The starting design was a 63-residue minibinder that rested its second and third helices against a largely hydrophobic patch of strands and loops on its target, a methyltransferase type 11 domain-containing protein. All structures and outcomes here were computed, and none was checked by experiment.

Target sequence: MKILDACCGGKMFWYEKALPFVTFQDIRAGVKEYSGGRKIRIEPNHVGDVTSMDFADGAFDVVIFDPPHMIRAGKTSWLNIKYGKLPEEWESWITKAFAECFRVLRSNGILVFKWNSAQIPFAKVVKLSPYRPILGDKRASTKWTIFVKMEMLIKNNSQE

Starting binder sequence: DDDDFYNLDQYTEEQRAEMQEVIDTAKNPAELVAGAAEVAKKHGVNVMRFVMNVLMQAIKQQR

Folding the sequences together gives this model.
């Protein structure tokens, strides 16, 4: 099973941070310090941009998509350092990122999406996905949502 | 803290056996998720947590 962690950050999702069948991607790399002398280590094994990826169509069985979720943070703030920041044109950015994540995902593959609704509601973001989700945690401020790359879940085919 | 999230000791022997059956029979990730969700509903456990545990076990087994 081939896995892409598309915006891996500090790899907080993973107990094993060096699995050979996982591509750990982030556009950032290095050790960053933030408040209280705390550090985050961003150690991708592939430095790349989730909105324009160098992977073939259908290359991965599973894509984990945990993007930046904030548009309002200072460049030097601890929130920006820990989580990253979305550009001002975040709708276009997320739309491109979803499109690329689903492009590199195989047919019947799954996308695992993490979102925190502190600044941008989940409902506004999930609309930018070309596929409907099938499973998620509805009661948490941070939501995990599963999408499946199946024809019947394509939004234009399922809006009846 | 997420340390207990992927601990299989939270599940009964029957639940772990059914988890393994899903892993052994699924032909793709979509079938893995669907099978895991059915087992979780049958046993009344948190569906998302169980599905994620099934995924992580399948990953560890390189399925």
């Amino acid at each position: 099973m081939k896995i892409l962690d598309a915006c891996c950050g500090g790899k907080m999702f993973w107990y094993e941070k060096a699995l050979p069948f996982v591509t750990f991607q982030d556009i950032r790399a290095g050790v960053k310090e933030y408040s209280g002398g705390r550090k985050i280590r961003i150690e991708p094994n592939h430095v790349g941009d989730v909105t324009s990826m160098d992977f073939a169509d259908g290359a991965f069985d599973v894509v984990i998509f945990d993007p930046p979720h904030m548009i309002r943070a200072g460049k030097t703030s601890w929130l920006n350092i820990k989580y990253g920041k979305l550009p001002e044109e975040w709708e276009s950015w997320i739309t491109k990122a979803f499109a690329e994540c689903f492009r590199v995902l195989r047919s019947n593959g799954i996308l695992v999406f993490k979102w925190n609704s502190a600044q941008i509601p989940f409902a506004k973001v999930v609309k930018l996905s070309p596929y409907r989700p099938i499973l998620g945690d509805k009661r948490a401020s941070t939501k995990w949502t599963i999408f499946v790359k199946m024809e019947m879940l394509i939004k234009n085919n399922s809006q009846e | 803290d997420d340390d207990d999230f992927y601990n299989l000791d939270q599940y009964t022997e029957e639940q772990r056996a059914e988890m393994q059956e899903v892993i052994d029979t699924a032909k793709n990730p979509a079938e893995l998720v669907a099978g895991a969700a059915e087992v979780a509903k049958k046993h009344g456990v948190n569906v998302m947590r169980f599905v994620m545990n099934v995924l992580m076990q399948a990953i560890k087994q390189q399925r």

In the binder's second helix, Pro29 and Val33 lay against target Ile110, and Ala30 made a backbone hydrogen bond with target Asn108. Along the third helix, Val47, Met48 and Val51 gathered around target Leu135. Binder Met52, Leu55 and Ile59 continued this nonpolar stripe across target Phe13, Val112, Ile110, Ile3 and Phe21.

Step 1 changed binder alanine 30 to valine and valine 51 to threonine. Predicted binding was far weaker than at the start, with no reliable placement on the target. Valine may have crowded the backbone bond to target Asn108, or threonine's hydroxyl may have suited target Leu135 poorly. The two effects could not be separated.

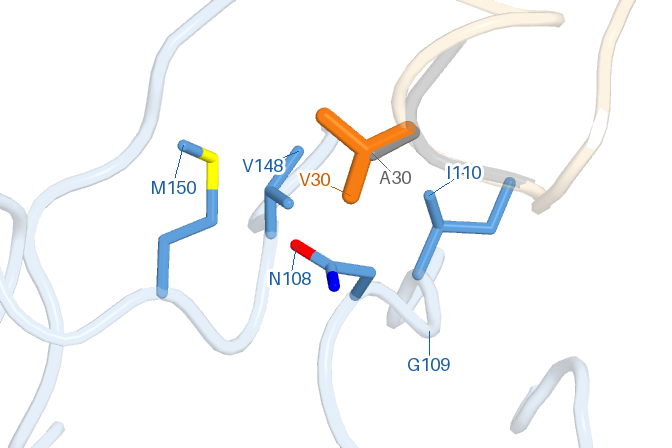
Alanine 30 to valine, overlaid on the earlier pose near target Asn108 and Ile110, with the old side chain gray, the new one orange and target residues blue. The close-ups each come from a single predicted structure, whose polar contacts are dashed; the discussion ignores those that don't recur across predictions.

Step 2, leucine 55 to tyrosine, scored far below the starting design. Leucine had rested on target Ile110 from the third helix, whereas the variant had no dependable pose. A larger ring with a polar tip probably did not fit that nonpolar spot.

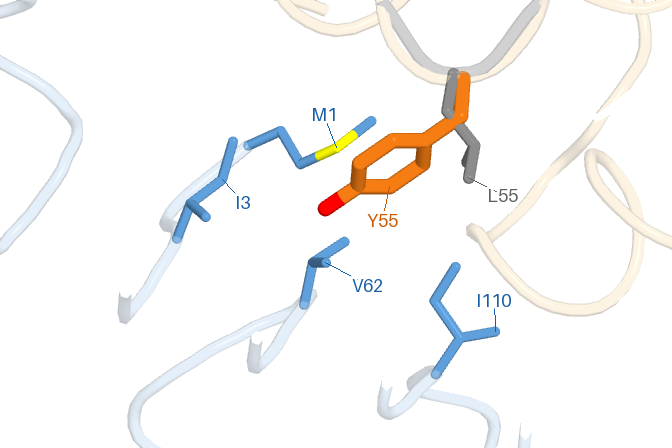
Leucine 55 to tyrosine, overlaid on the earlier pose near target Ile3, Val62 and Ile110.

Step 3 paired aspartate 3 to phenylalanine with valine 51 to glutamine, and predicted binding became much weaker. The binder's position was left uncertain. Its loop residue Asp3 had held no lasting contact, so a polar glutamine beside target Leu135 seemed the likelier cause, though it was not tested alone.

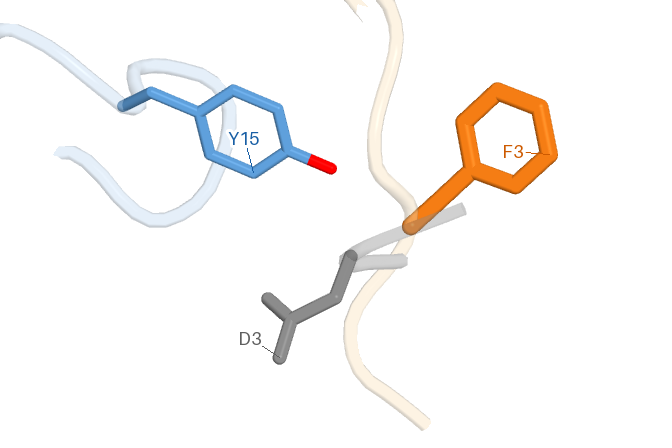
Aspartate 3 to phenylalanine, overlaid on the earlier pose near target Tyr15.

In step 4, valine 47 to alanine scored above the start and became the best design so far. Valine had pressed against target Leu135, which alanine only grazed. Binder Arg49 also came near the similarly charged target Arg139. Neither difference explained the gain.

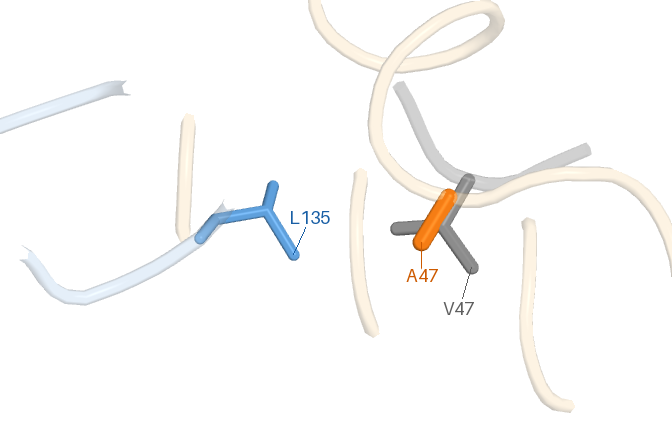
Valine 47 to alanine beside target Leu135.

Step 5 took the Ala47 design and changed leucine 55 to methionine. It scored far below that design and could not be placed with confidence. Methionine is also hydrophobic, so taken with the tyrosine result, this suggested that the site at target Ile110 depended on leucine's particular branched shape.

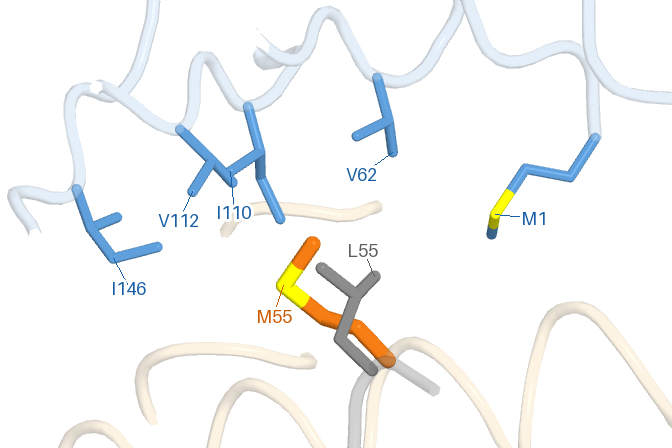
Leucine 55 to methionine near target Val62, Ile110 and Val112.

Methionine 48 to alanine and glutamine 62 to phenylalanine, in step 6, gave far weaker predicted binding and no trustworthy pose. Binder Met48 had spanned two target strands, from Leu135 to Asp137 and from Trp144 to Ile146, while binder Gln62 had touched target Phe21. Alanine could not cover methionine's ground, a plausible cause, although either change could have contributed.

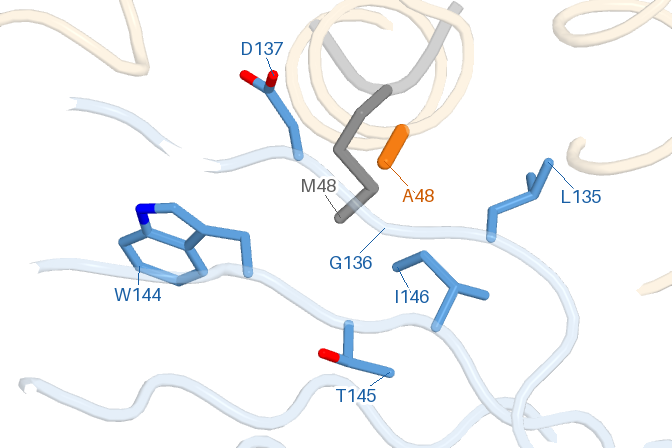
Methionine 48 to alanine near target Leu135, Trp144 and Ile146.

Step 7 combined phenylalanine 5 to tryptophan with alanine 47 to methionine and scored below the best design so far. In the binder's N-terminal loop, the larger ring kept target Trp144 but exchanged Phe13 for Asp137, perhaps a poorer partner for an aromatic group. Binder Met47 restored packing against target Leu135, and binder Val33 lost touch with target Ile146.

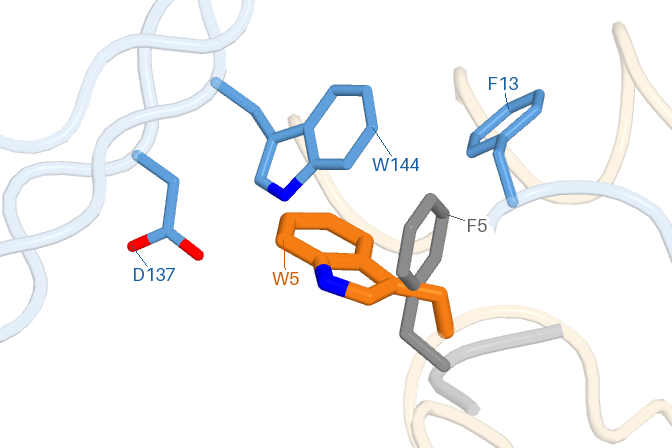
Phenylalanine 5 to tryptophan near target Phe13, Asp137 and Trp144.

Step 8 changed aspartate 1 to tyrosine and aspartate 4 to arginine. Predicted binding was far stronger, and both were carried forward with Ala47 as the best design so far. Binder Asp1 had lacked a stable partner, and Asp4 had only brushed target Tyr15. Now Tyr1 lay against that tyrosine and made a backbone hydrogen bond with target Met12, while Arg4 formed a salt bridge with target Asp137 despite resting on the positive Arg139 nearby.

Binder Arg49 also paired with Asp137 and left Arg139. Binder Tyr6 traded a hydrogen bond with target Tyr15 for one to the backbone of Phe13, and binder Met56 lost target Trp14. Removing two negative charges may have helped the loop settle near the acidic Asp137, but neither change could be credited alone.

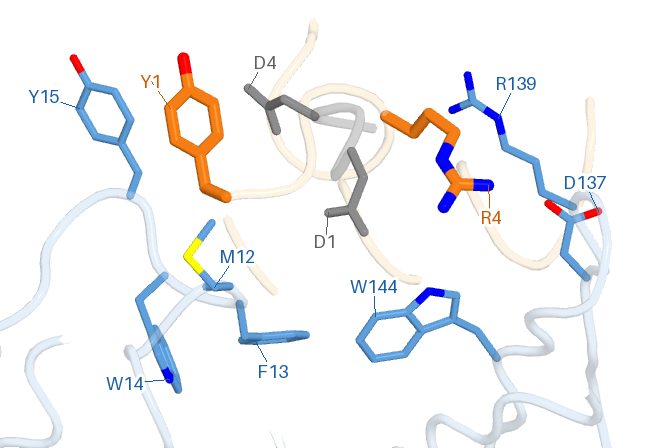
Aspartate 1 to tyrosine and aspartate 4 to arginine near target Met12, Tyr15, Asp137 and Arg139, with the old binder overlaid on the new pose.

In step 9, phenylalanine 5 to leucine and methionine 48 to isoleucine scored far below the new best design, leaving the binding mode unresolved. Binder Phe5 had leaned on target Trp144, which binder Met48 also touched. Leucine gave up the aromatic ring, and isoleucine, branched close to the backbone, probably could not stretch across the strands as methionine had.

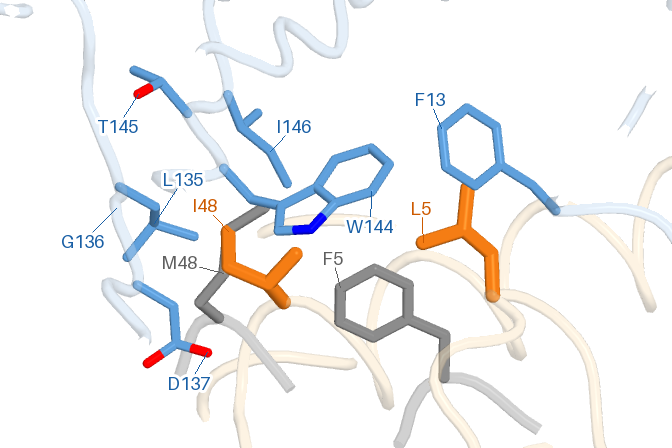
Methionine 48 to isoleucine and phenylalanine 5 to leucine near target Phe13, Leu135, Trp144 and Ile146.

Step 10 brought valine 51 to threonine and methionine 52 to phenylalanine. Predicted binding was much weaker, and no convincing pose emerged. Both original residues had touched target Ile146, with Val51 also on Leu135 and Met52 on Phe13 and Val112. A hydroxyl, a rigid ring or both may have upset this hydrophobic cluster.

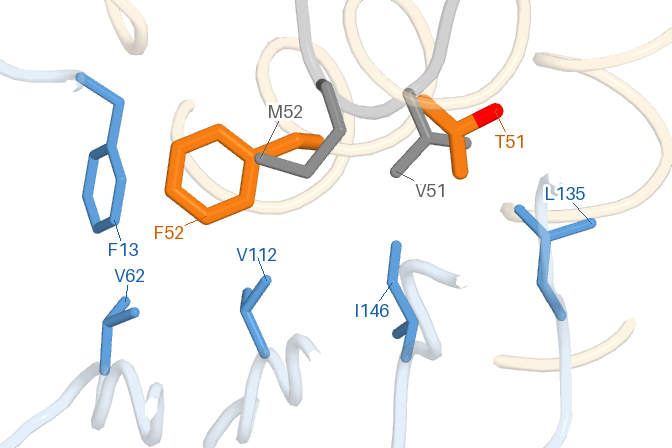
Methionine 52 to phenylalanine and valine 51 to threonine near target Phe13, Val112, Leu135 and Ile146.

Step 11, tyrosine 1 to tryptophan with leucine 55 to isoleucine, scored far below the best design so far. Binder Trp1 moved its backbone bond from target Met12 to Phe13 and left Tyr15 for Phe13, Ile64 and Trp144. Binder Ile55 still met target Ile110, but binder Val33, Met48 and Met52 lost target Ile146, Thr145 and Phe13, respectively. Either change might have nudged the helices out of place.

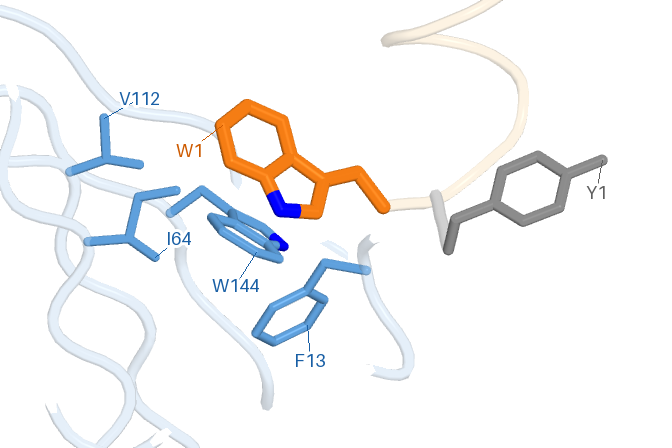
Tyrosine 1 to tryptophan near target Phe13, Ile64 and Trp144, with the old binder overlaid on the new pose.

With valine 51 to leucine and isoleucine 59 to valine, step 12 produced far weaker predicted binding and an uncertain pose. Binder Val51 had sat against target Leu135 and Ile146, and binder Ile59 against target Ile3, Trp14 and Phe21. Both replacements were nonpolar, which pointed to shape: too much bulk at one site, too little reach at the other, or both.

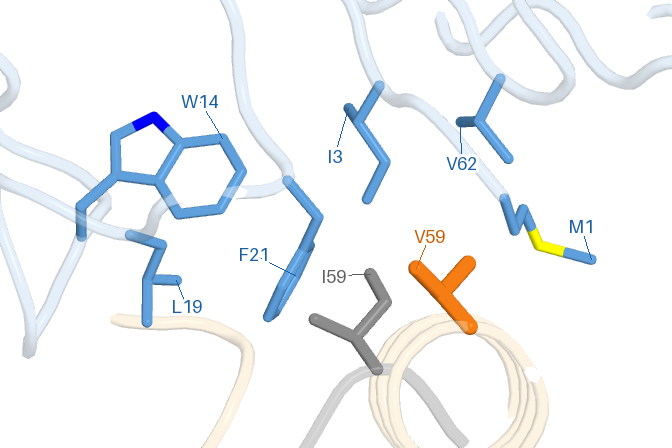
Isoleucine 59 to valine near target Ile3, Trp14 and Phe21.

Step 13 changed methionine 52 to tyrosine and glutamine 62 to arginine. The pair scored far below the best design so far and could not be docked reliably. As in step 10, a ring may have fitted poorly where flexible methionine had lain among target Phe13, Val112 and Ile146. Arginine may also have disturbed the hydrogen bond from binder Gln62 to the backbone of target Met1.

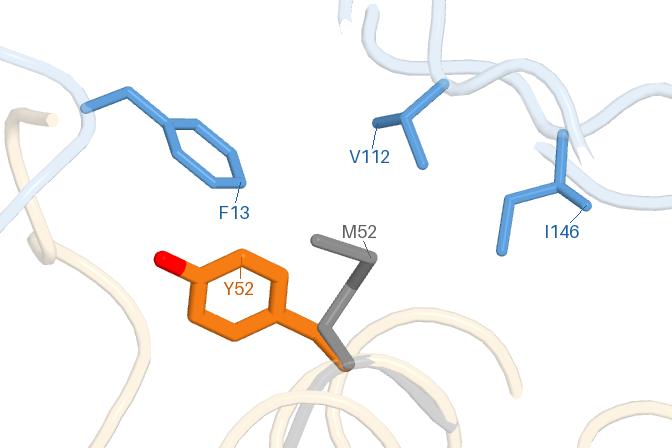
Methionine 52 to tyrosine, overlaid on the earlier pose near target Phe13, Val112 and Ile146.

In step 14, glutamine 62 to leucine made predicted binding weaker. Near the binder's C-terminus, leucine kept the packing against target Met1 and Phe21 but had no amide to bond with the Met1 backbone. That lost hydrogen bond was the likely cost.

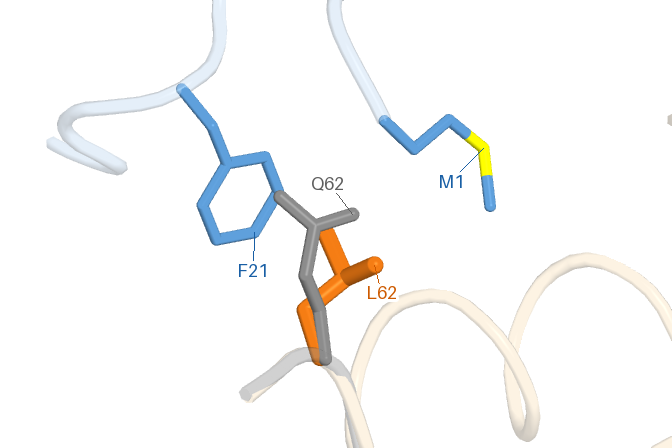
Glutamine 62 to leucine beside target Met1 and Phe21.

Step 15, alanine 47 to glutamate, scored about level with the best design so far and was not kept. Glutamate reached target Leu135 more fully, while binder Arg4 lost both its salt bridge to target Asp137 and its contact with the like-charged Arg139. These effects may have cancelled. Position 47 evidently did not have to be small, and the Arg4 bridge looked dispensable in this setting.

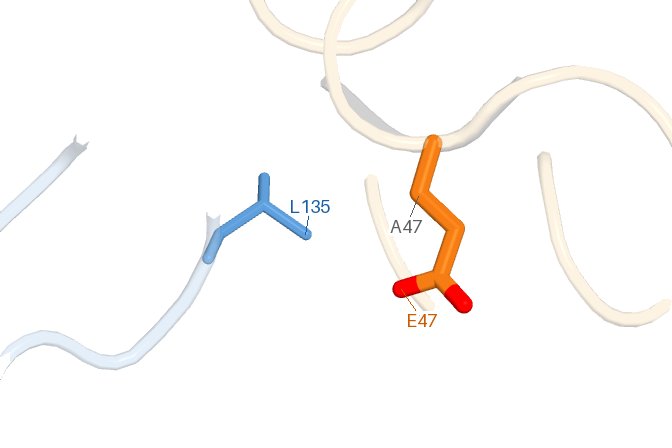
Alanine 47 to glutamate beside target Leu135.

Tyrosine 6 to methionine followed in step 16 and scored below the best design so far. Methionine still lay against target Tyr15, but the hydrogen bond to the backbone of target Phe13 disappeared. As at position 62, nonpolar contact alone seemed not to replace a side chain that also held the target's backbone.

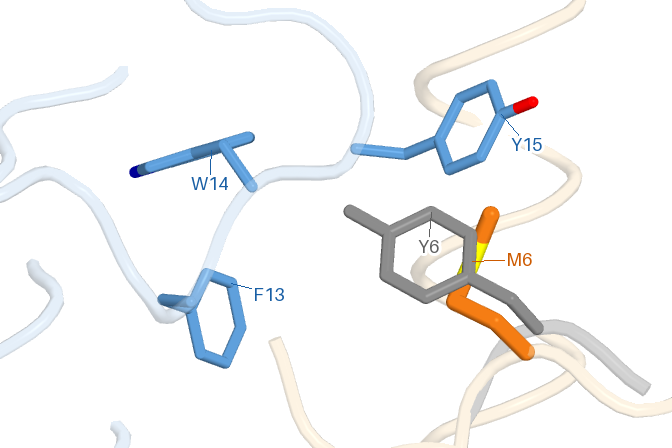
Tyrosine 6 to methionine near target Phe13, Trp14 and Tyr15.

Step 17 changed tyrosine 1 to aspartate and arginine 49 to lysine, and predicted binding was weaker. Neither new residue held on to the target, so the contacts from position 1 to target Met12 and Tyr15 were gone. Target Asp137 lost its salt bridges from both binder positions 49 and 4, though binder Phe5 regained target Phe13. Keeping a positive charge at 49 did not preserve the bridge, at least with aspartate back in the loop.

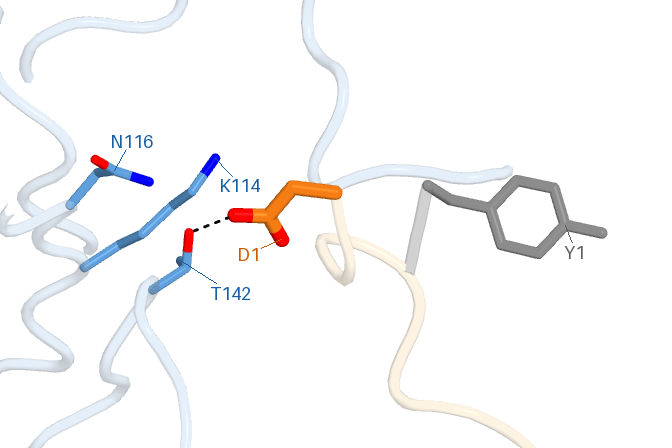
Tyrosine 1 to aspartate with target Lys114, Asn116 and Thr142, the old binder overlaid on the new pose.

In step 18, methionine 48 to phenylalanine and valine 51 to leucine scored far below the best design so far. The ring kept most of methionine's contacts but missed target Thr145, and leucine kept target Ile146 but left Leu135. Binder Tyr6 lost its bond to target Phe13, and binder Val33 lost target Ile146. The added bulk may have propped the binder away from the surface.

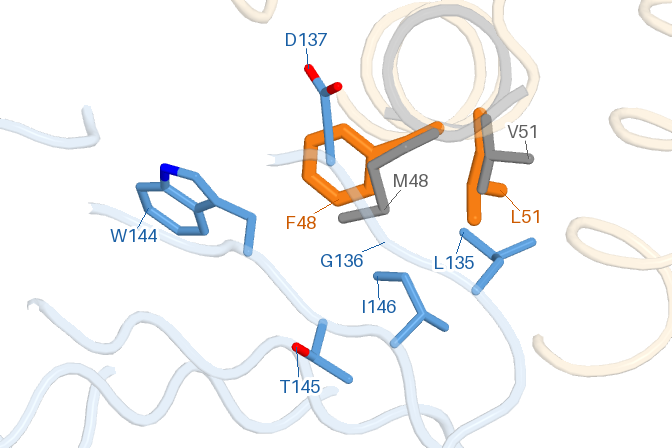
Methionine 48 to phenylalanine and valine 51 to leucine near target Leu135, Thr145 and Ile146.

Step 19 changed valine 33 to isoleucine. Predicted binding was far weaker, with no settled pose. Valine had fitted against target Ile110 and Ile146 from the second helix, and the site apparently had no room for even one more carbon.

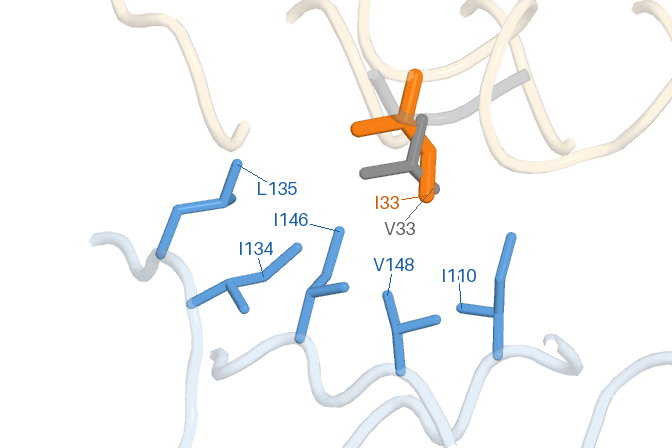
Valine 33 to isoleucine near target Ile110, Leu135 and Ile146.

The best design overall came from step 8 and scored far above the start, with a confidently predicted interface. It carried aspartate 1 to tyrosine, aspartate 4 to arginine and valine 47 to alanine.

Final binder sequence: YDDRFYNLDQYTEEQRAEMQEVIDTAKNPAELVAGAAEVAKKHGVNAMRFVMNVLMQAIKQQR

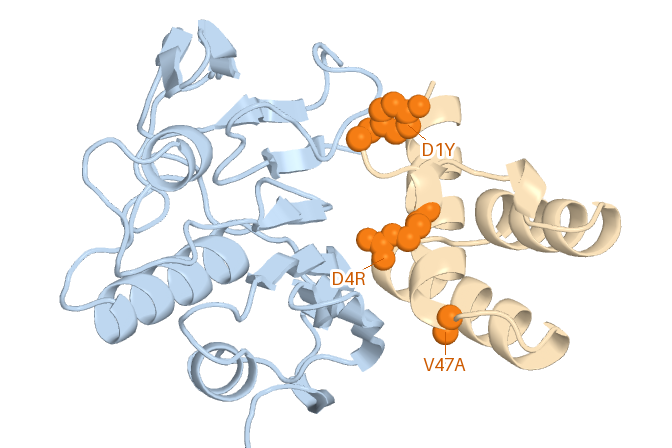
The whole final complex, with the target pale blue, the binder pale orange and the side chains that differ from the start as orange spheres.

For this target, the predictions favored a closely fitted aliphatic core. Binder Val33 and Leu55 sat on target Ile110, and even conservative single changes there were very costly. Flexible methionines at 48 and 52, with valine at 51, covered the area around target Leu135, Trp144 and Ile146, and binder Ile59 reached target Ile3, Trp14 and Phe21. Those four binder positions were only changed in pairs, so their individual needs were less certain.

Around that core, the predictions favored side chains that both packed and hydrogen bonded to the target's backbone, as binder Tyr6 and Gln62 did. They also favored tyrosine at 1 and arginine at 4 together over two aspartates, and the best design kept Phe5 on target Trp144 and Arg49 beside target Asp137. Position 47 accepted alanine or glutamate about equally. The changes to avoid were new rings, polar groups or altered length and branching in the core, and purely nonpolar replacements for the hydrogen-bonding residues at its edges.